# A nanobody against a bacterial OB-fold domain-containing protein from *Vibrio cholerae*

Target, which may be one domain of the full protein: MSDDTPVTLTGFITSSLGGDLYRFADSTGDIIVEIESDKWFGVNVTPETKVTIWGEIEKEFRSTRIDVSMIRLAN

Starting design, a nanobody (VHH) numbered sequentially along this chain: QVQLQESGGGLVQAGGSLRLSCTASGRTFSVQVMGWFRQAPGKDREFVAAIFWDSGSTDNAGSVKGRFTISRDNAKNTVYLQMNSLKPEDTAVYYCAASKGFNPKPLSSYAYWGQGTQVTVSS

Predicted structure:
Amino acid sequence: MSDDTPVTLTGFITSSLGGDLYRFADSTGDIIVEIESDKWFGVNVTPETKVTIWGEIEKEFRSTRIDVSMIRLAN
Amino acid sequence: QVQLQESGGGLVQAGGSLRLSCTASGRTFSVQVMGWFRQAPGKDREFVAAIFWDSGSTDNAGSVKGRFTISRDNAKNTVYLQMNSLKPEDTAVYYCAASKGFNPKPLSSYAYWGQGTQVTVSS
């Protein structure tokens, strides 16, 4: 069902969509990511905070998203 | 640039209910999360509940799950904390807070704070 391809991206979390879903954007576009509450740890991430995310690509009916396993401040 | 005003605190008997309100003003477009924290005498301020402004998703501390419900009224820039089945250990100053970030639990995520409203639960 899902692709499960590992991915690492650097960019910005720009909005909350509900259900642990967020919009993530970089210079090439945006994608929906899933970030469970325990994955944030103590990091303070605003739409202006550049982050690196690690996760797996999940392809579901009509959609592709990243299931994020780790998020950290970039640089 | 965000001002928060709490209301609705007071004295209530154990088992009773209160609803707290928090109205946000100023540059509220930057707010991602609104939350409630509380501080009992002699204790550290602790997370109670939060709501994501755009999506309406909520998060509650385990100690209040099932008893407290956070909600919002976007038209009034207001969040509410409905507190049911109150216990003496819920006695605290309750603070409304607003965050520009998406992580709702740490105190360090919140840039804007209200002055607090006292909730006292008597047996």

The structures and the changes in binding described here are all computed by a structure prediction model; none has been measured.

## The far end of CDR3 and the V43–N44 loop

The first variant has three edits to the starting design: V to I at position 31 in CDR1, and L to E at position 107 and S to N at position 109 in CDR3. V31 and L107 have no steady contact with the target, and S109 only brushes target N44. Predicted affinity increases, and this variant becomes the best design so far. I31 and E107 still make no steady contact. The N109 side chain, however, hydrogen-bonds to the backbone of target V43 and rests against N44, while F102 loses its packing on V45. The longer, polar amide of N109 probably helps, though the three edits are not tested apart.

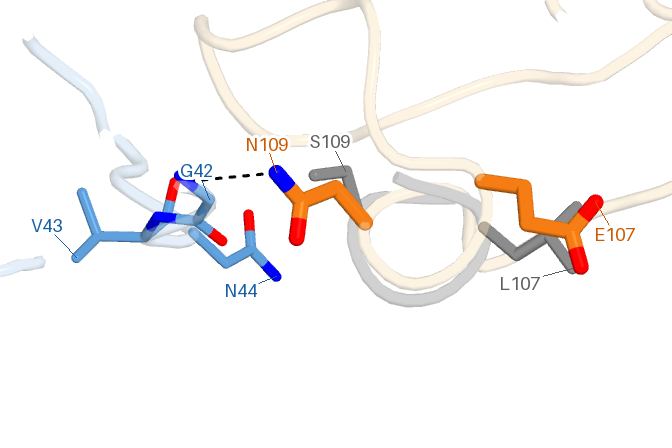
S to N at position 109 and L to E at position 107, near target residues G42, V43 and N44 (old side chains gray, new ones orange, target blue). Throughout, dashed lines are the polar contacts of just the one model drawn; the description keeps to bonds found in a majority of the models.

## F102 and its neighbors in CDR3

The next variant changes F to H at position 102 and P to S at position 106. F102 packs against target I13, S15, S16, Y22, W40, T46 and P47, and its backbone pairs with that of V45; P106 packs on G42. The result is a large predicted loss, and the best design so far is unchanged. The model no longer places the binder with confidence, so no new contacts can be read. Histidine is more polar than phenylalanine, which may suit this largely hydrophobic site poorly.

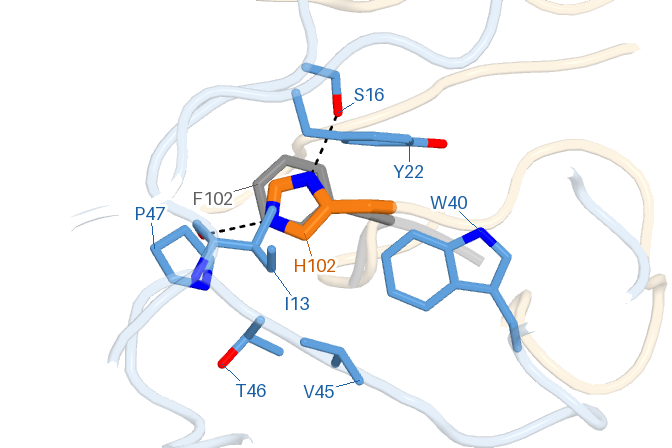
F to H at position 102, with target residues I13, S16, Y22, W40, V45, T46 and P47.

Another variant edits S to R at position 99, G to E at position 101 and N to G at position 103. S99 and G101 make only light contact around target N44 to T46, whereas N103 packs on W40 and its side chain hydrogen-bonds to the backbone of V43. Predicted affinity decreases sharply, and the variant is set aside. The binder shifts: E101 packs on V45 and T46, and D54 gains a hydrogen bond to S15, but G103 keeps only faint contacts, Q32 leaves P47 and N109 loses its contacts with V43 and N44. Glycine has no side chain to replace what N103 did, a likely part of the loss.

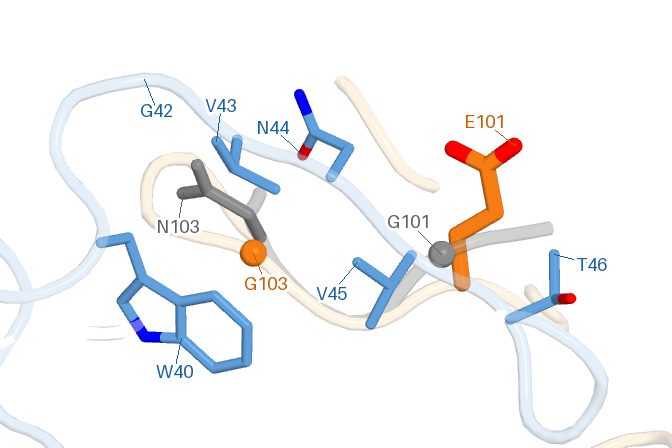
N to G at position 103 and G to E at position 101, with target residues W40, G42, V43, N44, V45 and T46.

## Positions 52 and 109

Here the edits are F to N at position 52 in CDR2 and N to T at position 109. F52 packs on target S16; N109 holds the V43 backbone and packs on N44. This brings another large predicted loss, and the best design so far stays. N52 does form a hydrogen bond to S16, and F102 regains V45, but T109 keeps only the packing on N44. The swap of an aromatic ring for a small polar group at 52 and the lost hydrogen bond at 109 may both contribute.

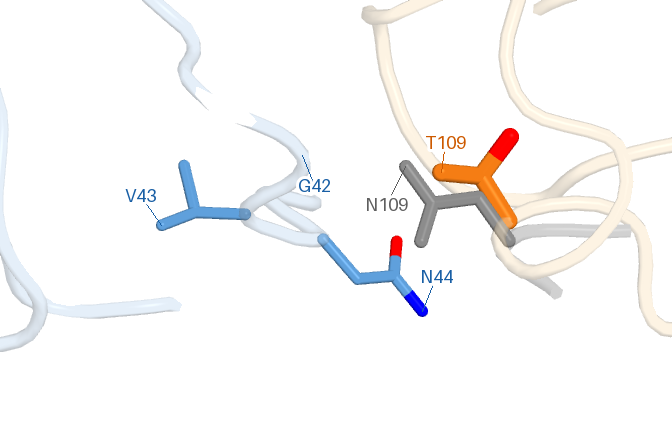
N to T at position 109, beside target residues G42, V43 and N44.

The following variant pairs K to L at position 100 with N to S at position 109. K100 lightly touches target T46 and P47, and N109 has the contacts just described. Predicted affinity decreases, less severely than in the previous variant, and the edits are not kept. L100 touches the same two residues as lightly as before, while S109 only grazes N44. Serine's shorter side chain probably fails to replace asparagine's contacts, though the loss of the lysine charge is not ruled out.

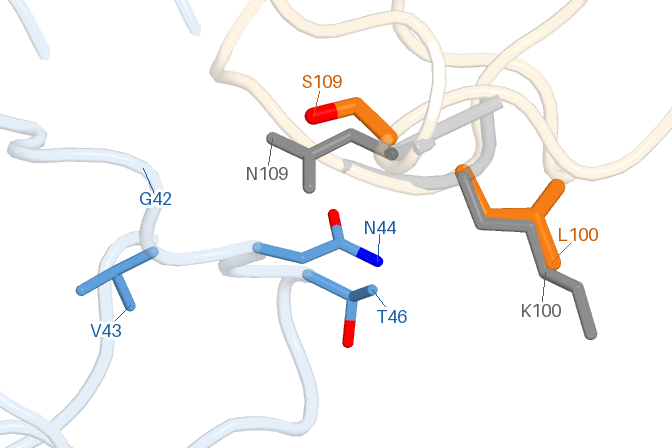
N to S at position 109 and K to L at position 100, with target residues G42, V43, N44 and T46.

## Positions 52, 102 and 103 across the strand face

Three edits come together next: F to L at position 52, F to T at position 102 and N to F at position 103. In the best design so far, F52 packs on target S16, F102 fills the site between I13 and P47, and N103 packs on W40 while bonding to the V43 backbone. The model predicts a large loss, with no reliable placement of the binder, and the earlier design is retained. Threonine is much smaller than phenylalanine and has no ring, so it probably leaves the 102 site underfilled; the other two edits may also do harm.

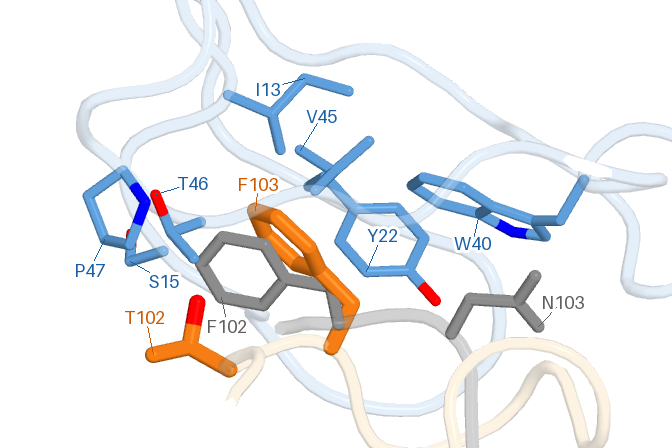
F to T at position 102 and N to F at position 103, with target residues I13, S15, Y22, W40, V45, T46 and P47.

In this variant G becomes K at position 101 and K becomes R at position 105. G101 lies lightly against target N44, V45 and T46, and K105 grazes S37. Predicted affinity falls heavily, the binding pose becomes uncertain, and neither edit is carried forward. Position 105 keeps its positive charge, whereas 101 gains both bulk and charge; that makes 101 the likelier source of trouble, without proving it.

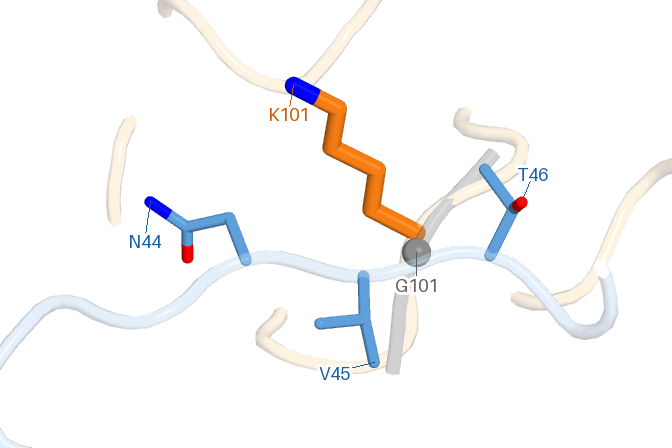
G to K at position 101, near target residues N44, V45 and T46.

S to P at position 57 in CDR2 is then combined with F to V at position 102. S57 only skims target G18 and G19, while F102 has its broad packing and its backbone bond to V45. The outcome is a large predicted loss, again without a dependable pose, and the best design so far remains in place. Valine is hydrophobic but smaller than phenylalanine and not aromatic, so greasiness alone may not be enough at 102. The proline's share is unknown.

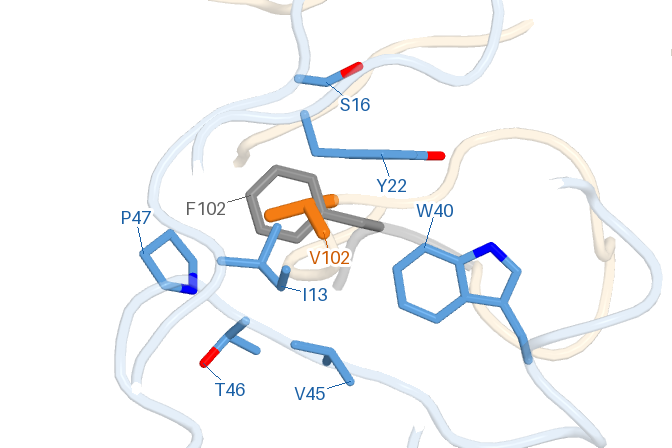
F to V at position 102, with target residues I13, S16, Y22, W40, V45, T46 and P47.

## CDR2 and CDR3 on either side of the site

Next come F to Y at position 52 and N to V at position 103. F52 packs on target S16; N103 packs on W40 and its side chain bonds to the V43 backbone. Predicted affinity increases, and this becomes the best design so far. Y52 keeps S16 and adds a hydrogen bond to Y22. V103 packs on W40 and N44, and the backbones of F102, V103 and N109 all now hydrogen-bond to N44, as does the S99 side chain. The side-chain bonds to the V43 backbone from 103 and 109 are gone. Tyrosine retains the ring and adds a polar hydroxyl, a plausible benefit, but the two edits are not separated.

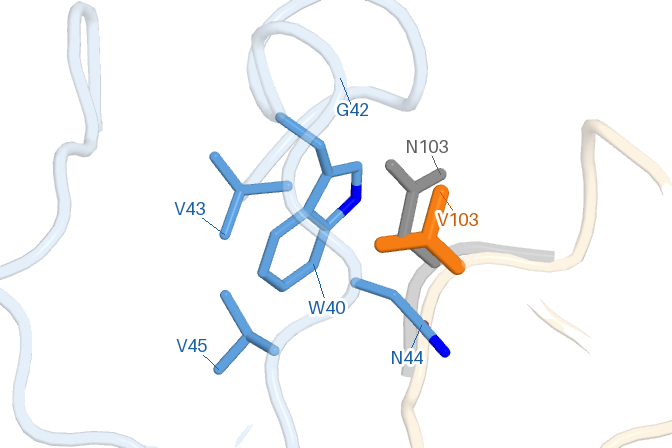
N to V at position 103, with target residues W40, G42, V43, N44 and V45.

Starting from that design, another variant changes S to D at position 57 and F to W at position 102. S57 barely reaches target G18 and G19; F102 packs from I13 to P47, with backbone bonds to N44 and V45. There is a further predicted gain, and both edits are carried forward. D57 packs on G18 and its side chain bonds to the G19 backbone. W102 keeps the earlier contacts, adds packing on T14 and V45, and its side chain bonds to the I13 backbone. D54 also reaches the S16 backbone. Tryptophan's larger aromatic surface and polar N–H probably suit this site, while D57 may contribute as well.

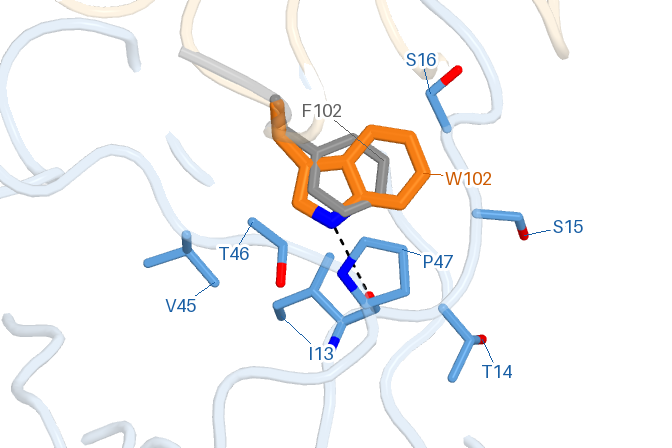
F to W at position 102, with target residues I13, T14, S15, S16, V45, T46 and P47.

This variant carries Y to E at position 52 and W to Y at position 102. Y52 packs on target S16 and Y22 and bonds to Y22; W102 has the wide set of contacts just listed. A steep drop in predicted affinity follows, with no trustworthy pose, so the best design so far does not change. Glutamate replaces a ring with a negative charge, and tyrosine has less aromatic surface than tryptophan; either may hurt.

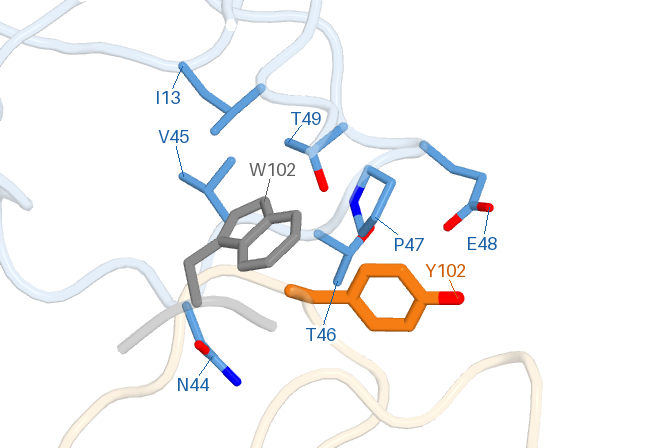
W to Y at position 102, laid onto the earlier design's pose, with target residues I13, N44, V45, T46, P47, E48 and T49.

## The N44 side of CDR3

The edits now are S to Y at position 99 and V to W at position 103. S99 hydrogen-bonds to target N44, and V103 packs on W40 and N44 with a backbone bond to N44. Predicted affinity decreases by a large margin, the interface is no longer confidently modeled, and the variant is dropped. Both new side chains are much larger, so crowding is a reasonable suspicion.

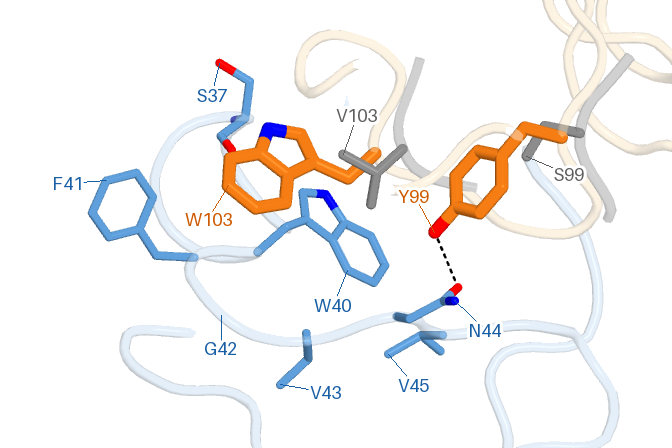
V to W at position 103 and S to Y at position 99, with target residues S37, W40, F41, G42, V43, N44 and V45.

W to F at position 102 and V to N at position 103 restore the starting residues at both positions. W102 bonds to the target I13 backbone and packs widely; V103 packs on W40 and N44. The predicted loss is large, and the best design so far holds, although this time the pose is clear. F102 keeps the packing but not the bonds to I13 and N44. N103 and N109 again reach the V43 backbone, while S99 and the backbones of 103 and 109 lose N44. The lost polar contacts may outweigh those regained.

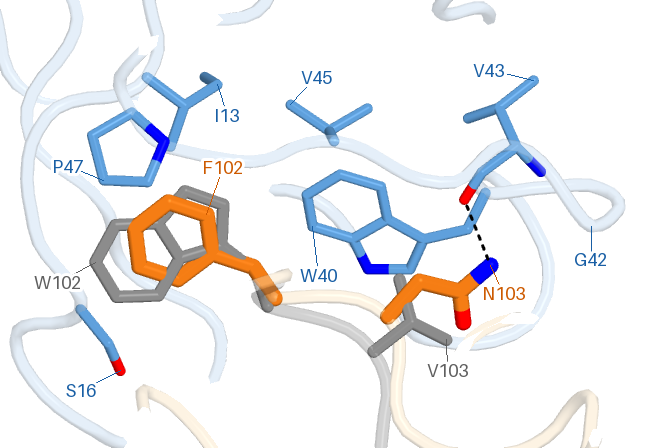
W to F at position 102 and V to N at position 103, with target residues I13, S16, W40, G42, V43, V45 and P47.

## All three loops

One variant touches every loop: Q to L at position 32, S to R at position 55 and W to S at position 102. Q32 packs on target P47, S55 packs on S16 and L17 and bonds to S16, and W102 spans the central site. Predicted affinity drops severely, no pose is confident, and the edits are discarded. Serine removes nearly all of tryptophan's bulk, a probable cause, but the other two changes are not excluded.

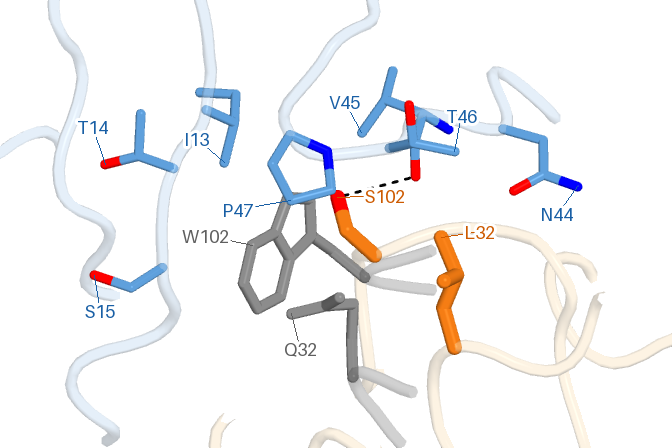
W to S at position 102 and Q to L at position 32, with target residues I13, T14, S15, N44, V45, T46 and P47.

Y to I at position 52, K to G at position 100 and V to G at position 103 are tried together. Y52 packs on target S16 and Y22 and bonds to Y22, K100 brushes T46 and P47, and V103 packs on W40 and N44. Again there is a large predicted loss and no settled pose, leaving the best design so far untouched. Isoleucine lacks tyrosine's ring and hydroxyl, and the glycines remove two side chains; the contributions cannot be divided.

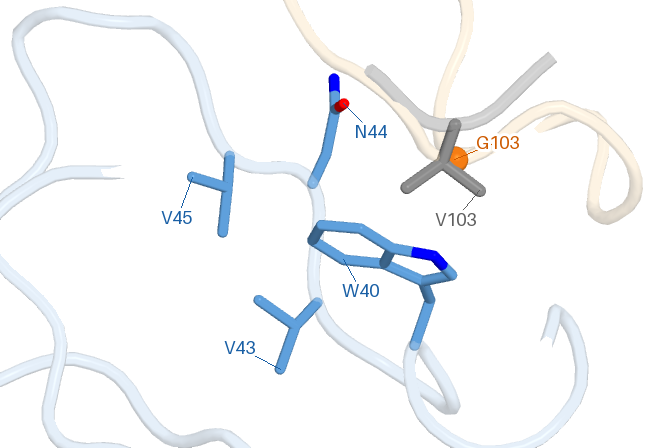
V to G at position 103, with target residues W40, V43, N44 and V45.

## G101 and the residues around it

G to D at position 101 is paired with N to G at position 109. G101 sits lightly by target N44, V45 and T46; N109 packs on N44 and bonds to it through its backbone. The predicted loss is large, the pose is unreliable, and the variant goes no further. The new charge at 101 and the missing side chain at 109 are both possible causes.

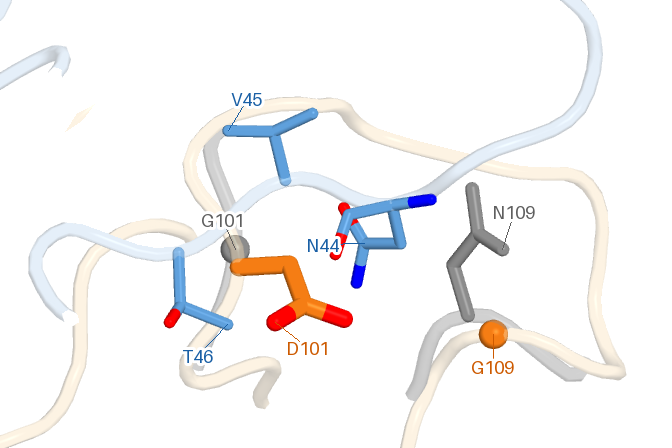
G to D at position 101 and N to G at position 109, laid onto the earlier design's pose, with target residues N44, V45 and T46.

G to R at position 101 comes with V to I at position 103. G101 has the same light contacts, and V103 packs on target W40 and N44. Predicted affinity declines sharply, without a confident pose, and the best design so far stands. Isoleucine is only slightly larger than valine, so the long, charged arginine is the more obvious suspect, but this remains unproven.

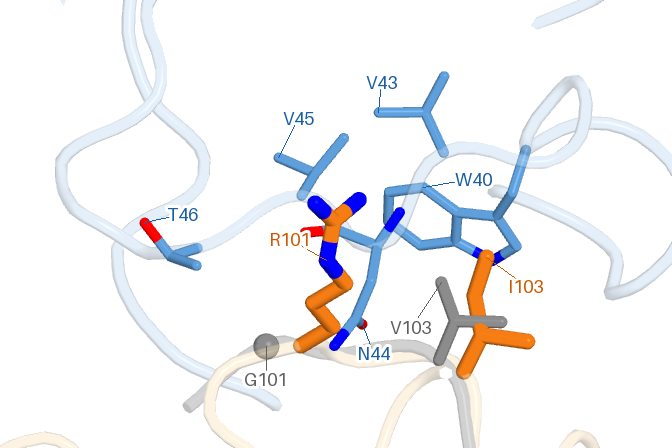
V to I at position 103 and G to R at position 101, laid onto the earlier design's pose, with target residues W40, V43, N44, V45 and T46.

The overall best is therefore the design with Y52, D57, W102 and V103, which also carries I31, E107 and N109. Its predicted gain over the starting design is large.

Best design: QVQLQESGGGLVQAGGSLRLSCTASGRTFSIQVMGWFRQAPGKDREFVAAIYWDSGDTDNAGSVKGRFTISRDNAKNTVYLQMNSLKPEDTAVYYCAASKGWVPKPESNYAYWGQGTQVTVSS

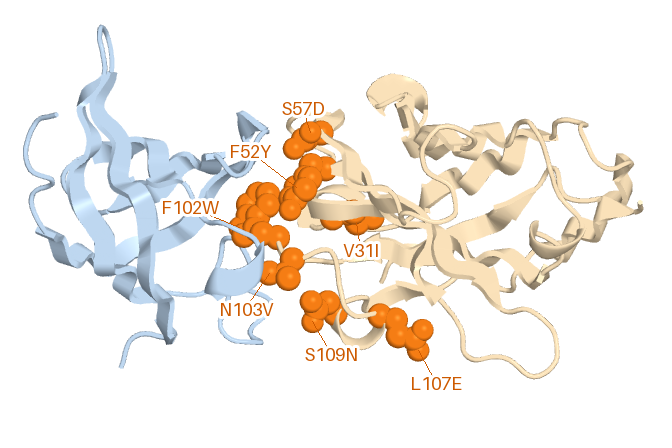
The whole final complex, with the target pale blue, the binder pale orange and the side chains that differ from the start shown as orange spheres.

## What this target wants from a binder

The predictions favor a large aromatic side chain at position 102, set among target I13–S16, Y22, W40 and V45–P47. F works in the earlier designs and W appears in the best one; H, T, V, Y and S all accompany large losses, always alongside other edits. Position 52 favors an aromatic ring facing S16 and Y22, with Y in the best design, while N, L, E and I all fare badly in combination.

Beside W40 and N44, position 103 appears to favor a modest side chain: N serves early and V later, but G, F, W and I occur only in losing variants. N at 109 fits the V43–N44 loop better than T, S or G on present evidence. Small S99 can bond to N44, and D57 can reach the G19 backbone, though the benefit of D57 is not isolated.

The predictions advise against adding charge at G101, since E, K, D and R all come with large losses, and against bulky R or Y at 99. Because every variant combines edits, these are preferences to test one at a time, not settled rules.